A binder for this site on a DUF1566 domain-containing protein faced a mixed chemical problem. Tryptophan and tyrosine rings, which offer both nonpolar faces and hydrogen-bonding groups, lay among charged and polar side chains that are costly to strip of water.

Target sequence: MKITRTMTIETNEIQIGDRIEVGHYTATCQKLVGEGLALFLLDQYLDKAMQMNKKNTNAGGYDASDLRKELNSGKILDEFAPLELVPFKNGDLLRLPFYGELFGHDDWYNSGAVEPDDCEQWPLMKERANRIAERKGESYEWGWIQNIRQGSATYFCIVDSDGNAYYWGASHSFGVRPAFLIKLS

Starting minibinder, 64 residues: MKKTIILYLIFDPYDDEMLEKVNKILEALKATGFVESLKPTKTREGKIKVTITIDADKLEKALQ

Predicted structure:
């Protein structure tokens, strides 16, 4: 005999580490943001790997990237229904994580190798295993991060299959783990 | 039955000069149209291995 127990919580009771369903994906709360907002990160990579850019260039950074535009297109956003996503300050509903959110501002970041960000590491990301994700049909895939590799004309940062930082040319396809905001009731 | 060729490029992850050369090689290979897949992984020794799968029939056409 199998026993299944389900718990329902109030939206205003969300804590770091709480998991929600997003279609066939799940997402975990990484941060409680001021003004009643909670920041979630998808637990898996999206089913389709994506190029950062069609062209192998990091010009304009993530802000100008083909990936950013595609993440906020109706096709991908439809997968996040019925969630009521709250826009980030720049108007995006979905974004990639920053290097600092995954790794903190470590020695490699501080050496000048990584495009600066003002982010603090998410508490759960101190554990290496939480930086690792899978894409449907693939194990231990690499994933895109917003930051460019400083001193390069083509590289963006990635998280590798061991949960460590690296970088690769923008025209390659890697996994995508969107972050998004949910309003606490 | 499809015929494939598998190529490996293996290099140290922190050699920026080598990575630039590898990326140029990969872009040139992709432009040929005969590459089916290209996947970077890490070896047990911490090197980067790029596995390149090539369609032998497309390769033959590209060389004509």
């Amino acid at each position: 005999m199998k026993i299944t127990r389900t718990m329902t919580i109030e939206t205003n009771e969300i804590q770091i580490g709480d998991r929600i369903e997003v279609g066939h994906y799940t997402a975990t709360c990484q941060k409680l943001v001021g003004e009643g907002l909670a920041l979630f990160l998808l637990d898996q990579y999206l089913d389709k790997a994506m190029q950062m850019n069609k062209k192998n260039t990091n010009a304009g950074g993530y802000d100008a990237s083909d990936l950013r535009k595609e993440l906020n297109s109706g096709k991908i956003l439809d997968e996040f229904a019925p969630l009521e996503l709250v826009p980030f300050k720049n108007g995006d509903l979905l974004r990639l994580p920053f290097y600092g959110e995954l790794f903190g501002h470590d020695d490699w970041y501080n050496s000048g190798a990584v495009e600066p960000d003002d982010c603090e590491q998410w508490p759960l990301m101190k554990e290496r295993a939480n930086r690792i994700a899978e894409r449907k049909g693939e194990s231990y895939e690499w994933g895109w991060i917003q930051n460019i590799r400083q001193g390069s004309a083509t590289y963006f940062c990635i998280v590798d299959s061991d949960g460590n930082a690296y970088y690769w040319g923008a025209s390659h396809s890697f996994g995508v783990r969107p972050a998004f905001l949910i309003k606490l009731s | 039955m499809k015929k494939t060729i598998i190529l490996y490029l293996i290099f140290d992850p922190y050699d920026d000069e080598m990575l630039e050369k590898v990326n140029k090689i990969l872009e040139a290979l992709k432009a040929t149209g005969f590459v089916e897949s290209l996947k970077p992984t890490k070896t047990r020794e911490g090197k980067i291995k790029v596995t390149i799968t090539i369609d032998a029939d497309k390769l033959e056409k590209a060389l004509q």

Every structure and binding outcome here came from prediction, not measurement. All mutations were in the binder, and each round was built on and compared with the running best.

## Round 1: Position 11

Phe11 to Tyr lowered predicted affinity. In the binder's first strand, phenylalanine had rested against the target's Trp168, whereas tyrosine hydrogen-bonded to the target's Tyr166. The polar bond apparently did not repay the lost ring packing.

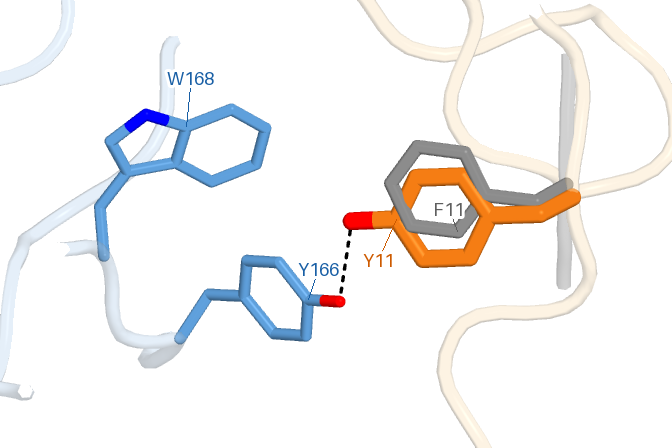
Phe11 to Tyr, with the old side chain gray, the new one orange, and target residues Tyr166 and Trp168 blue. Only one of the repeated predictions is pictured each time, with dashes for its possible hydrogen bonds; the discussion ignores those that don't recur across predictions.

## Round 2: Positions 14, 27 and 39

Tyr14 to Val, Glu27 to Thr and Lys39 to Tyr together reduced predicted binding. Loop residue 14 had little contact to lose, but helix residue 27 gave up the target's Asn56 and Ser171. In the second strand, residue 39 traded a salt bridge with target Glu138 for a hydrogen bond to the backbone of target Tyr140. Either loss could have mattered.

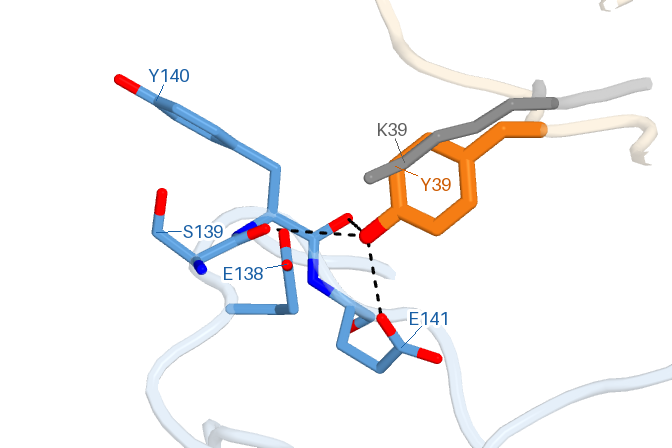
Lys39 to Tyr beside target residues Glu138 through Glu141.

## Round 3: Position 16

Asp16 to Glu improved predicted binding and entered the running best. Both acids formed a salt bridge with the target's Arg149 and a hydrogen bond to its Tyr167. The extra methylene may have let the helix settle differently, since binder Asn23 gained a hydrogen bond to the backbone of target Gly169.

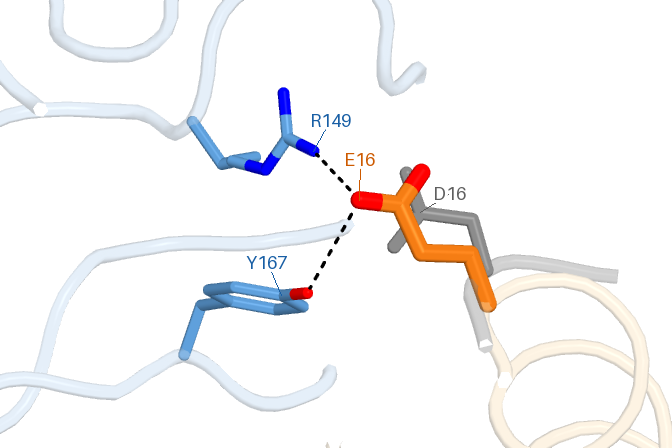
Asp16 to Glu with target Arg149 and Tyr167.

## Round 4: Position 11

Phe11 to Asn caused a large predicted loss. The small amide made no lasting contact where the ring had met target Trp168, and binder Asn23 lost its backbone partner. As in round 1, a nonpolar ring seemed better suited here.

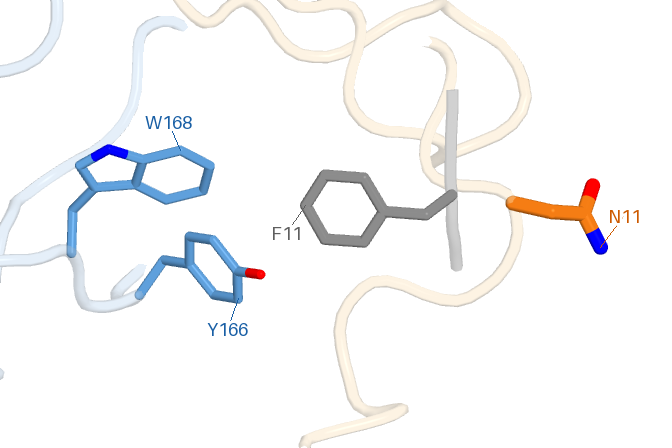
Phe11 to Asn near target Tyr166 and Trp168.

## Round 5: Positions 16, 19 and 23

Glu16 to Asp, Leu19 to Phe and Asn23 to Asp left predicted binding about unchanged and were not kept. Phe19 added target Tyr166 to the rings leucine had touched, while Asp23 hydrogen-bonded to the target's Asn56 and Thr154 instead of Gly169. Broader packing may have offset the reversal of round 3.

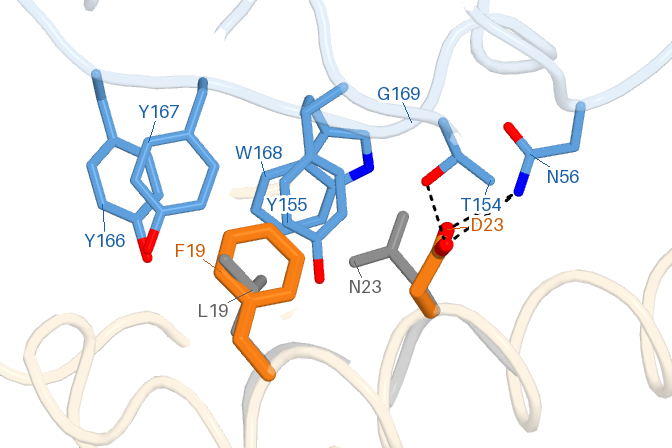
Leu19 to Phe and Asn23 to Asp among target Asn56, Thr154, Tyr155 and Tyr166 through Gly169.

## Round 6: Positions 20, 30 and 48

With Glu20 to Leu, Lys30 to Met and Ile48 to Tyr, predicted affinity was far lower. The complex could not be modelled reliably, so the new contacts were unknown. Glu20 and Lys30 had hydrogen-bonded to target Tyr155 and Ser171, respectively. Ile48, in the third strand, had nestled among the target's Trp142, Tyr166 and Trp168, where tyrosine was perhaps too bulky.

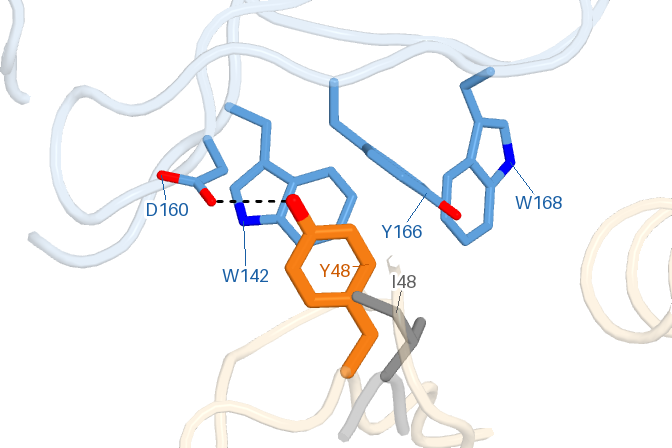
Ile48 to Tyr with target Trp142, Asp160, Tyr166 and Trp168.

## Round 7: Positions 38, 39 and 48

Leu38 to Ala, Lys39 to Ile and Ile48 to Ala were computed to be strongly unfavorable. Ala48 fell short of the target's rings, Ile39 could not pair with its Glu138, and binder Lys30 released target Ser171. A new hydrogen bond from the Ala38 backbone to target His172 seemed poor compensation.

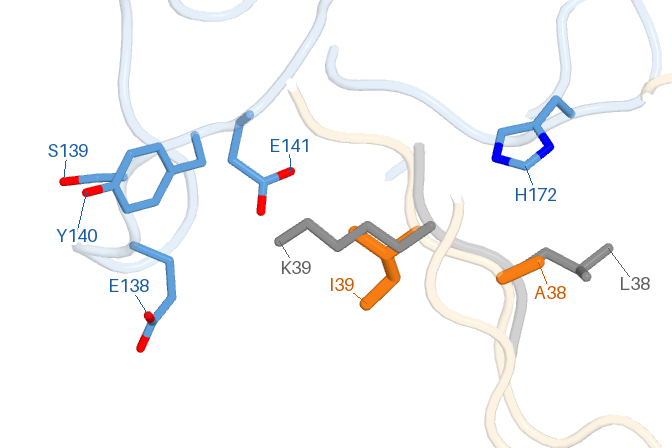
Lys39 to Ile and Leu38 to Ala beside target Glu138 through Glu141 and His172.

## Round 8: Positions 11, 39 and 48

The design carrying Phe11 to Asp, Lys39 to Glu and Ile48 to Leu was predicted to bind far worse. These positions lost the target's Trp168, Glu138 and Tyr166, respectively. Reversing a charge beside an acidic target loop probably added repulsion, though no mutation could be singled out.

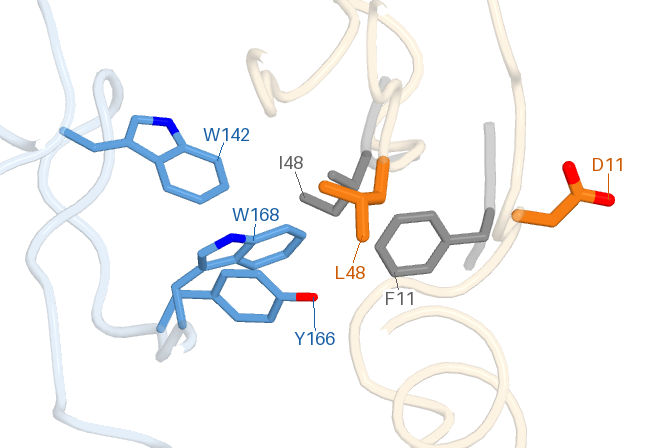
Ile48 to Leu and Phe11 to Asp with target Trp142, Tyr166 and Trp168.

## Round 9: Position 38

Leu38 to Tyr made little difference to predicted affinity and was dropped. Leucine had only grazed the target's His172, while tyrosine lay against both that ring and Trp168. Binder Phe11 lost its own hold on Trp168, however, and helix contacts thinned, suggesting an even trade.

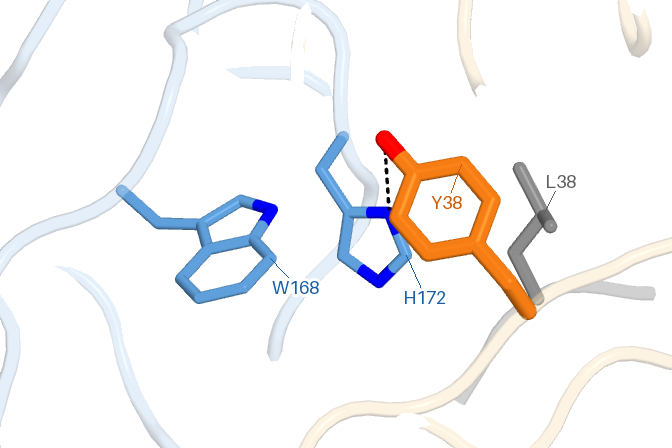
Leu38 to Tyr beside target Trp168 and His172.

## Round 10: Positions 19 and 23

Leu19 to His with Asn23 to Gln gave a predicted gain, and both joined the running best. His19 kept leucine's contacts with the target's Tyr155, Tyr167 and Trp168, adding packing and a hydrogen bond at Tyr166. The longer Gln23 still bonded to target Gly169 but also lay against Tyr155 and Trp168. Side chains able both to pack and to hydrogen-bond plausibly suited these rings.

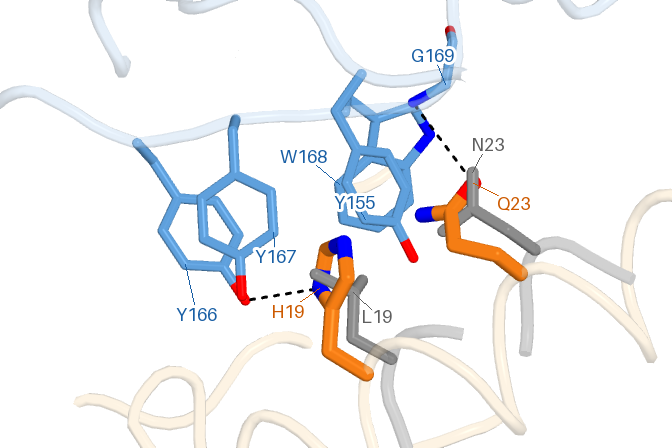
Leu19 to His and Asn23 to Gln with target Tyr155 and Tyr166 through Gly169.

## Round 11: Positions 20 and 50

After Glu20 to Leu and Val50 to Met, predicted binding was essentially unchanged, and the running best stood. Either side chain at 20 merely brushed target Tyr155, and either at third-strand position 50 touched target Trp168. Leu20 thus seemed an unlikely sole cause of the loss in round 6.

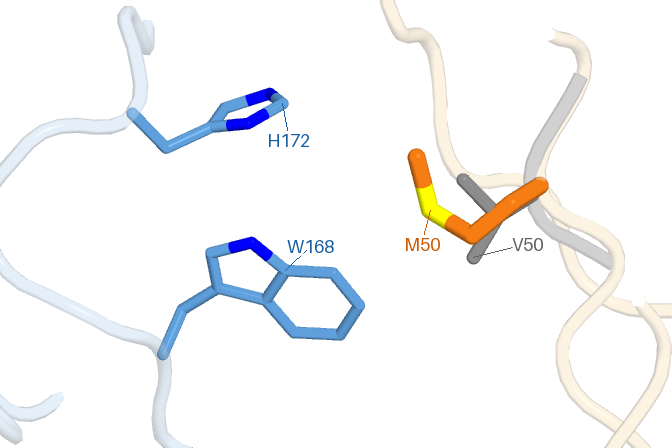
Val50 to Met near target Trp168 and His172.

## Round 12: Positions 16 and 26

Glu16 to Asn and Leu26 to Phe sharply reduced predicted binding. Neutral Asn16 hydrogen-bonded to target Tyr167 but could not form the salt bridge with Arg149. On the helix, Phe26 met target Trp168 as leucine had. Lost charge, added bulk or both may have been responsible.

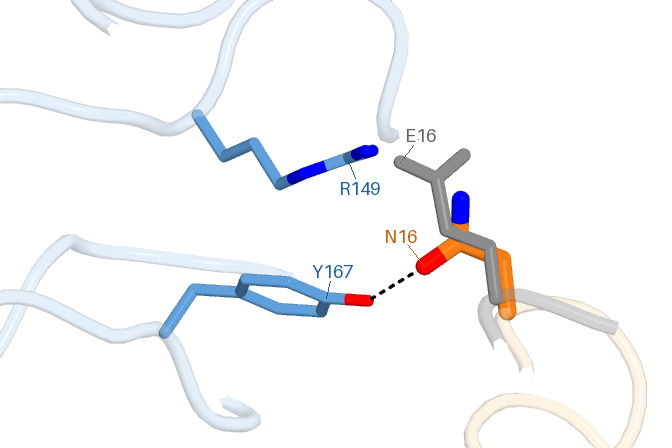
Glu16 to Asn with target Arg149 and Tyr167.

## Round 13: Positions 16 and 19

Glu16 to Asp and His19 to Phe left predicted affinity about level and were not adopted. Phe19 touched the same target rings without hydrogen-bonding to Tyr166, and Asp16 no longer paired with target Arg149. Neither polar link therefore looked indispensable when a ring and a negative charge remained.

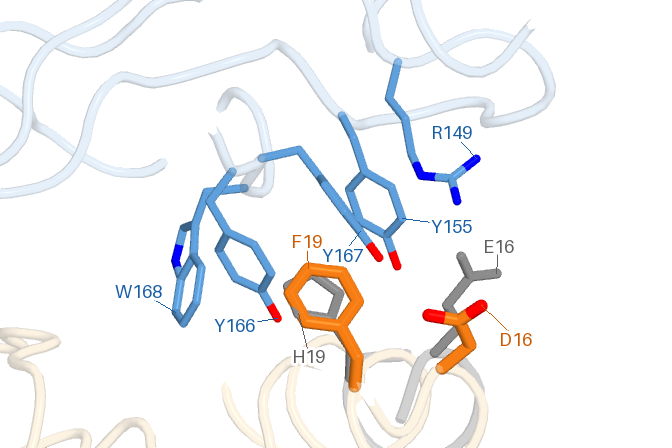
His19 to Phe and Glu16 to Asp among target Arg149, Tyr155 and Tyr166 through Trp168.

## Round 14: Positions 11, 14 and 23

Phe11 to His, Tyr14 to Lys and Gln23 to His produced a predicted loss. His11 exchanged packing against target Trp168 for a hydrogen bond to Tyr166, echoing round 1. His23 kept its packing but lost the bond to target Gly169. Residue 14, off the interface in both forms, was a less likely cause.

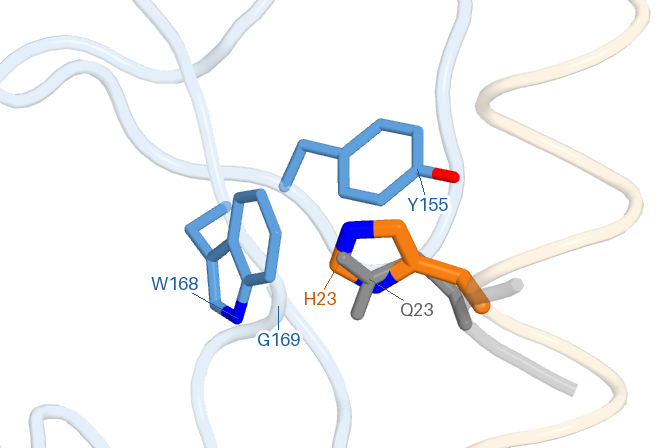
Gln23 to His beside target Tyr155, Trp168 and Gly169.

## Round 15: Positions 16 and 50

Glu16 to Tyr with Val50 to Ile was computed to be unfavorable. Tyr16 leaned on target Tyr167 in place of pairing with Arg149, while Ile50 still touched target Trp168. Together with round 12, this suggested a preference for an acid at 16.

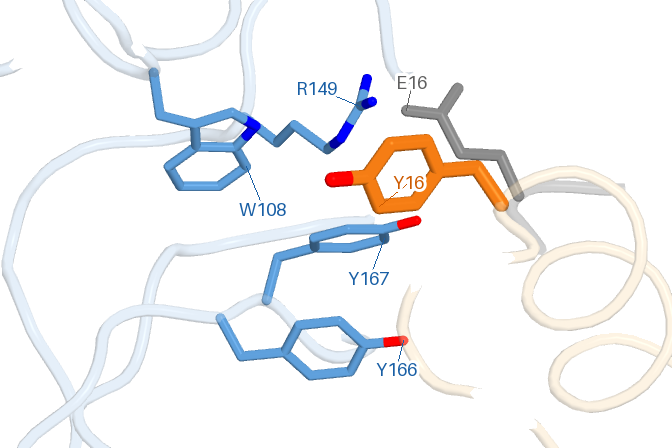
Glu16 to Tyr with target Trp108, Arg149, Tyr166 and Tyr167.

## Round 16: Positions 19 and 40

His19 to Ile and Pro40 to Met made predicted affinity much lower. Of the target's rings, Ile19 retained only Tyr167. Met40, in the second strand, added target His172 to proline's contacts, but binder Ile48 and Val50 both left Trp168. The longer methionine may have displaced them, although its effect was not isolated.

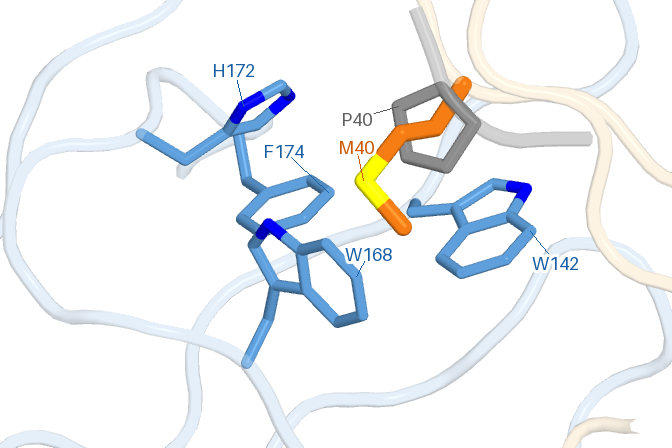
Pro40 to Met among target Trp142, Trp168, His172 and Phe174.

## Round 17: Positions 4, 34 and 38

With Thr4 to Leu, Phe34 to Ala and Leu38 to Ile, the design was predicted to bind better and became the running best. Ile38 settled against target His172, which leucine had only skimmed. First-strand residue 4 and loop residue 34 had no stable target contact before or after, so contacts could not explain any contribution from them.

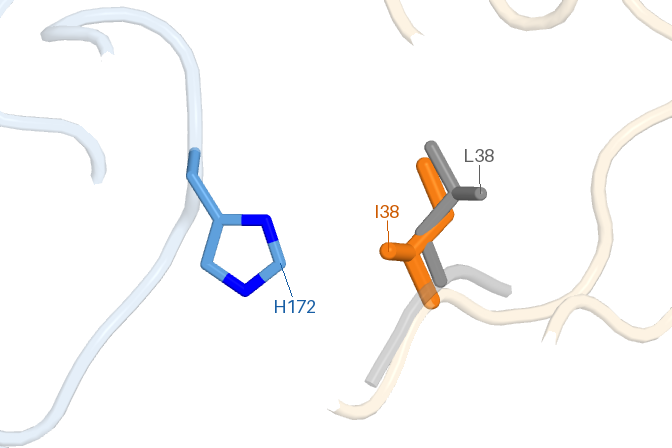
Leu38 to Ile beside target His172.

## Round 18: Positions 19 and 48

His19 to Gln and Ile48 to Val reduced predicted binding. Gln19 hydrogen-bonded to the target's Tyr166 and Tyr167 backbone but stopped packing against Tyr155 and Tyr166. Val48 kept isoleucine's partners with one carbon fewer. Thinner coverage of the rings was a plausible cause.

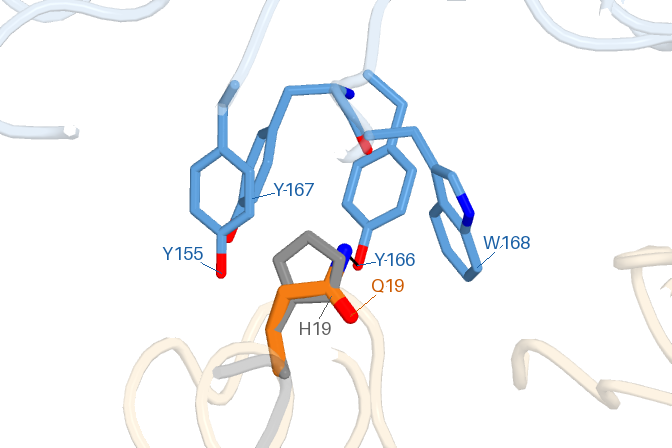
His19 to Gln with target Tyr155 and Tyr166 through Trp168.

## The resulting design

The overall best came from round 17 and was predicted to bind far better than the start. It carried Thr4 to Leu, Asp16 to Glu, Leu19 to His, Asn23 to Gln, Phe34 to Ala and Leu38 to Ile.

Final sequence: MKKLIILYLIFDPYDEEMHEKVQKILEALKATGAVESIKPTKTREGKIKVTITIDADKLEKALQ

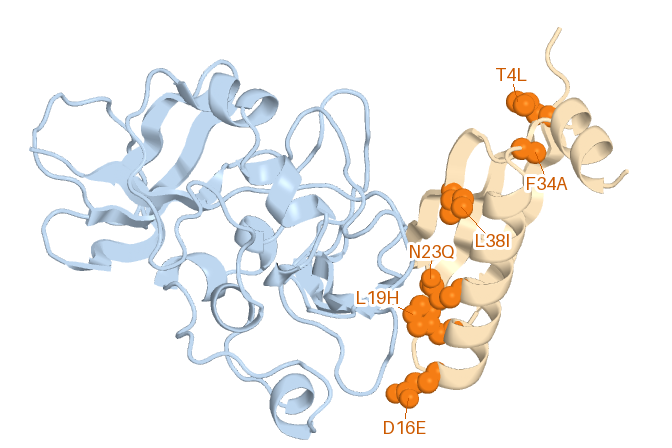
The whole final complex, with the target pale blue, the binder pale orange and side chains that differ from the start as orange spheres.

## What the predictions favored

The predictions favored close packing around the target's Trp168 and neighboring rings, supplied by binder Phe11, Pro13, Leu26, Ile38, Pro40, Ile48 and Val50. On the helix, they favored an acid at 16 near target Arg149, a ring such as histidine or phenylalanine at 19, and glutamine at 23 to pack while reaching the target backbone. Around this core, binder Glu27 and Lys30 hydrogen-bonded to target Ser171, Lys39 paired with target Glu138, and Lys42 with target Asp160 and Asp162.

The clearest thing to avoid was a polar replacement for Phe11. Designs that removed the charge at 16 or 39, gave up the ring at 19, or replaced Pro40 or Ile48 were also predicted to bind worse, though those mutations always came with others.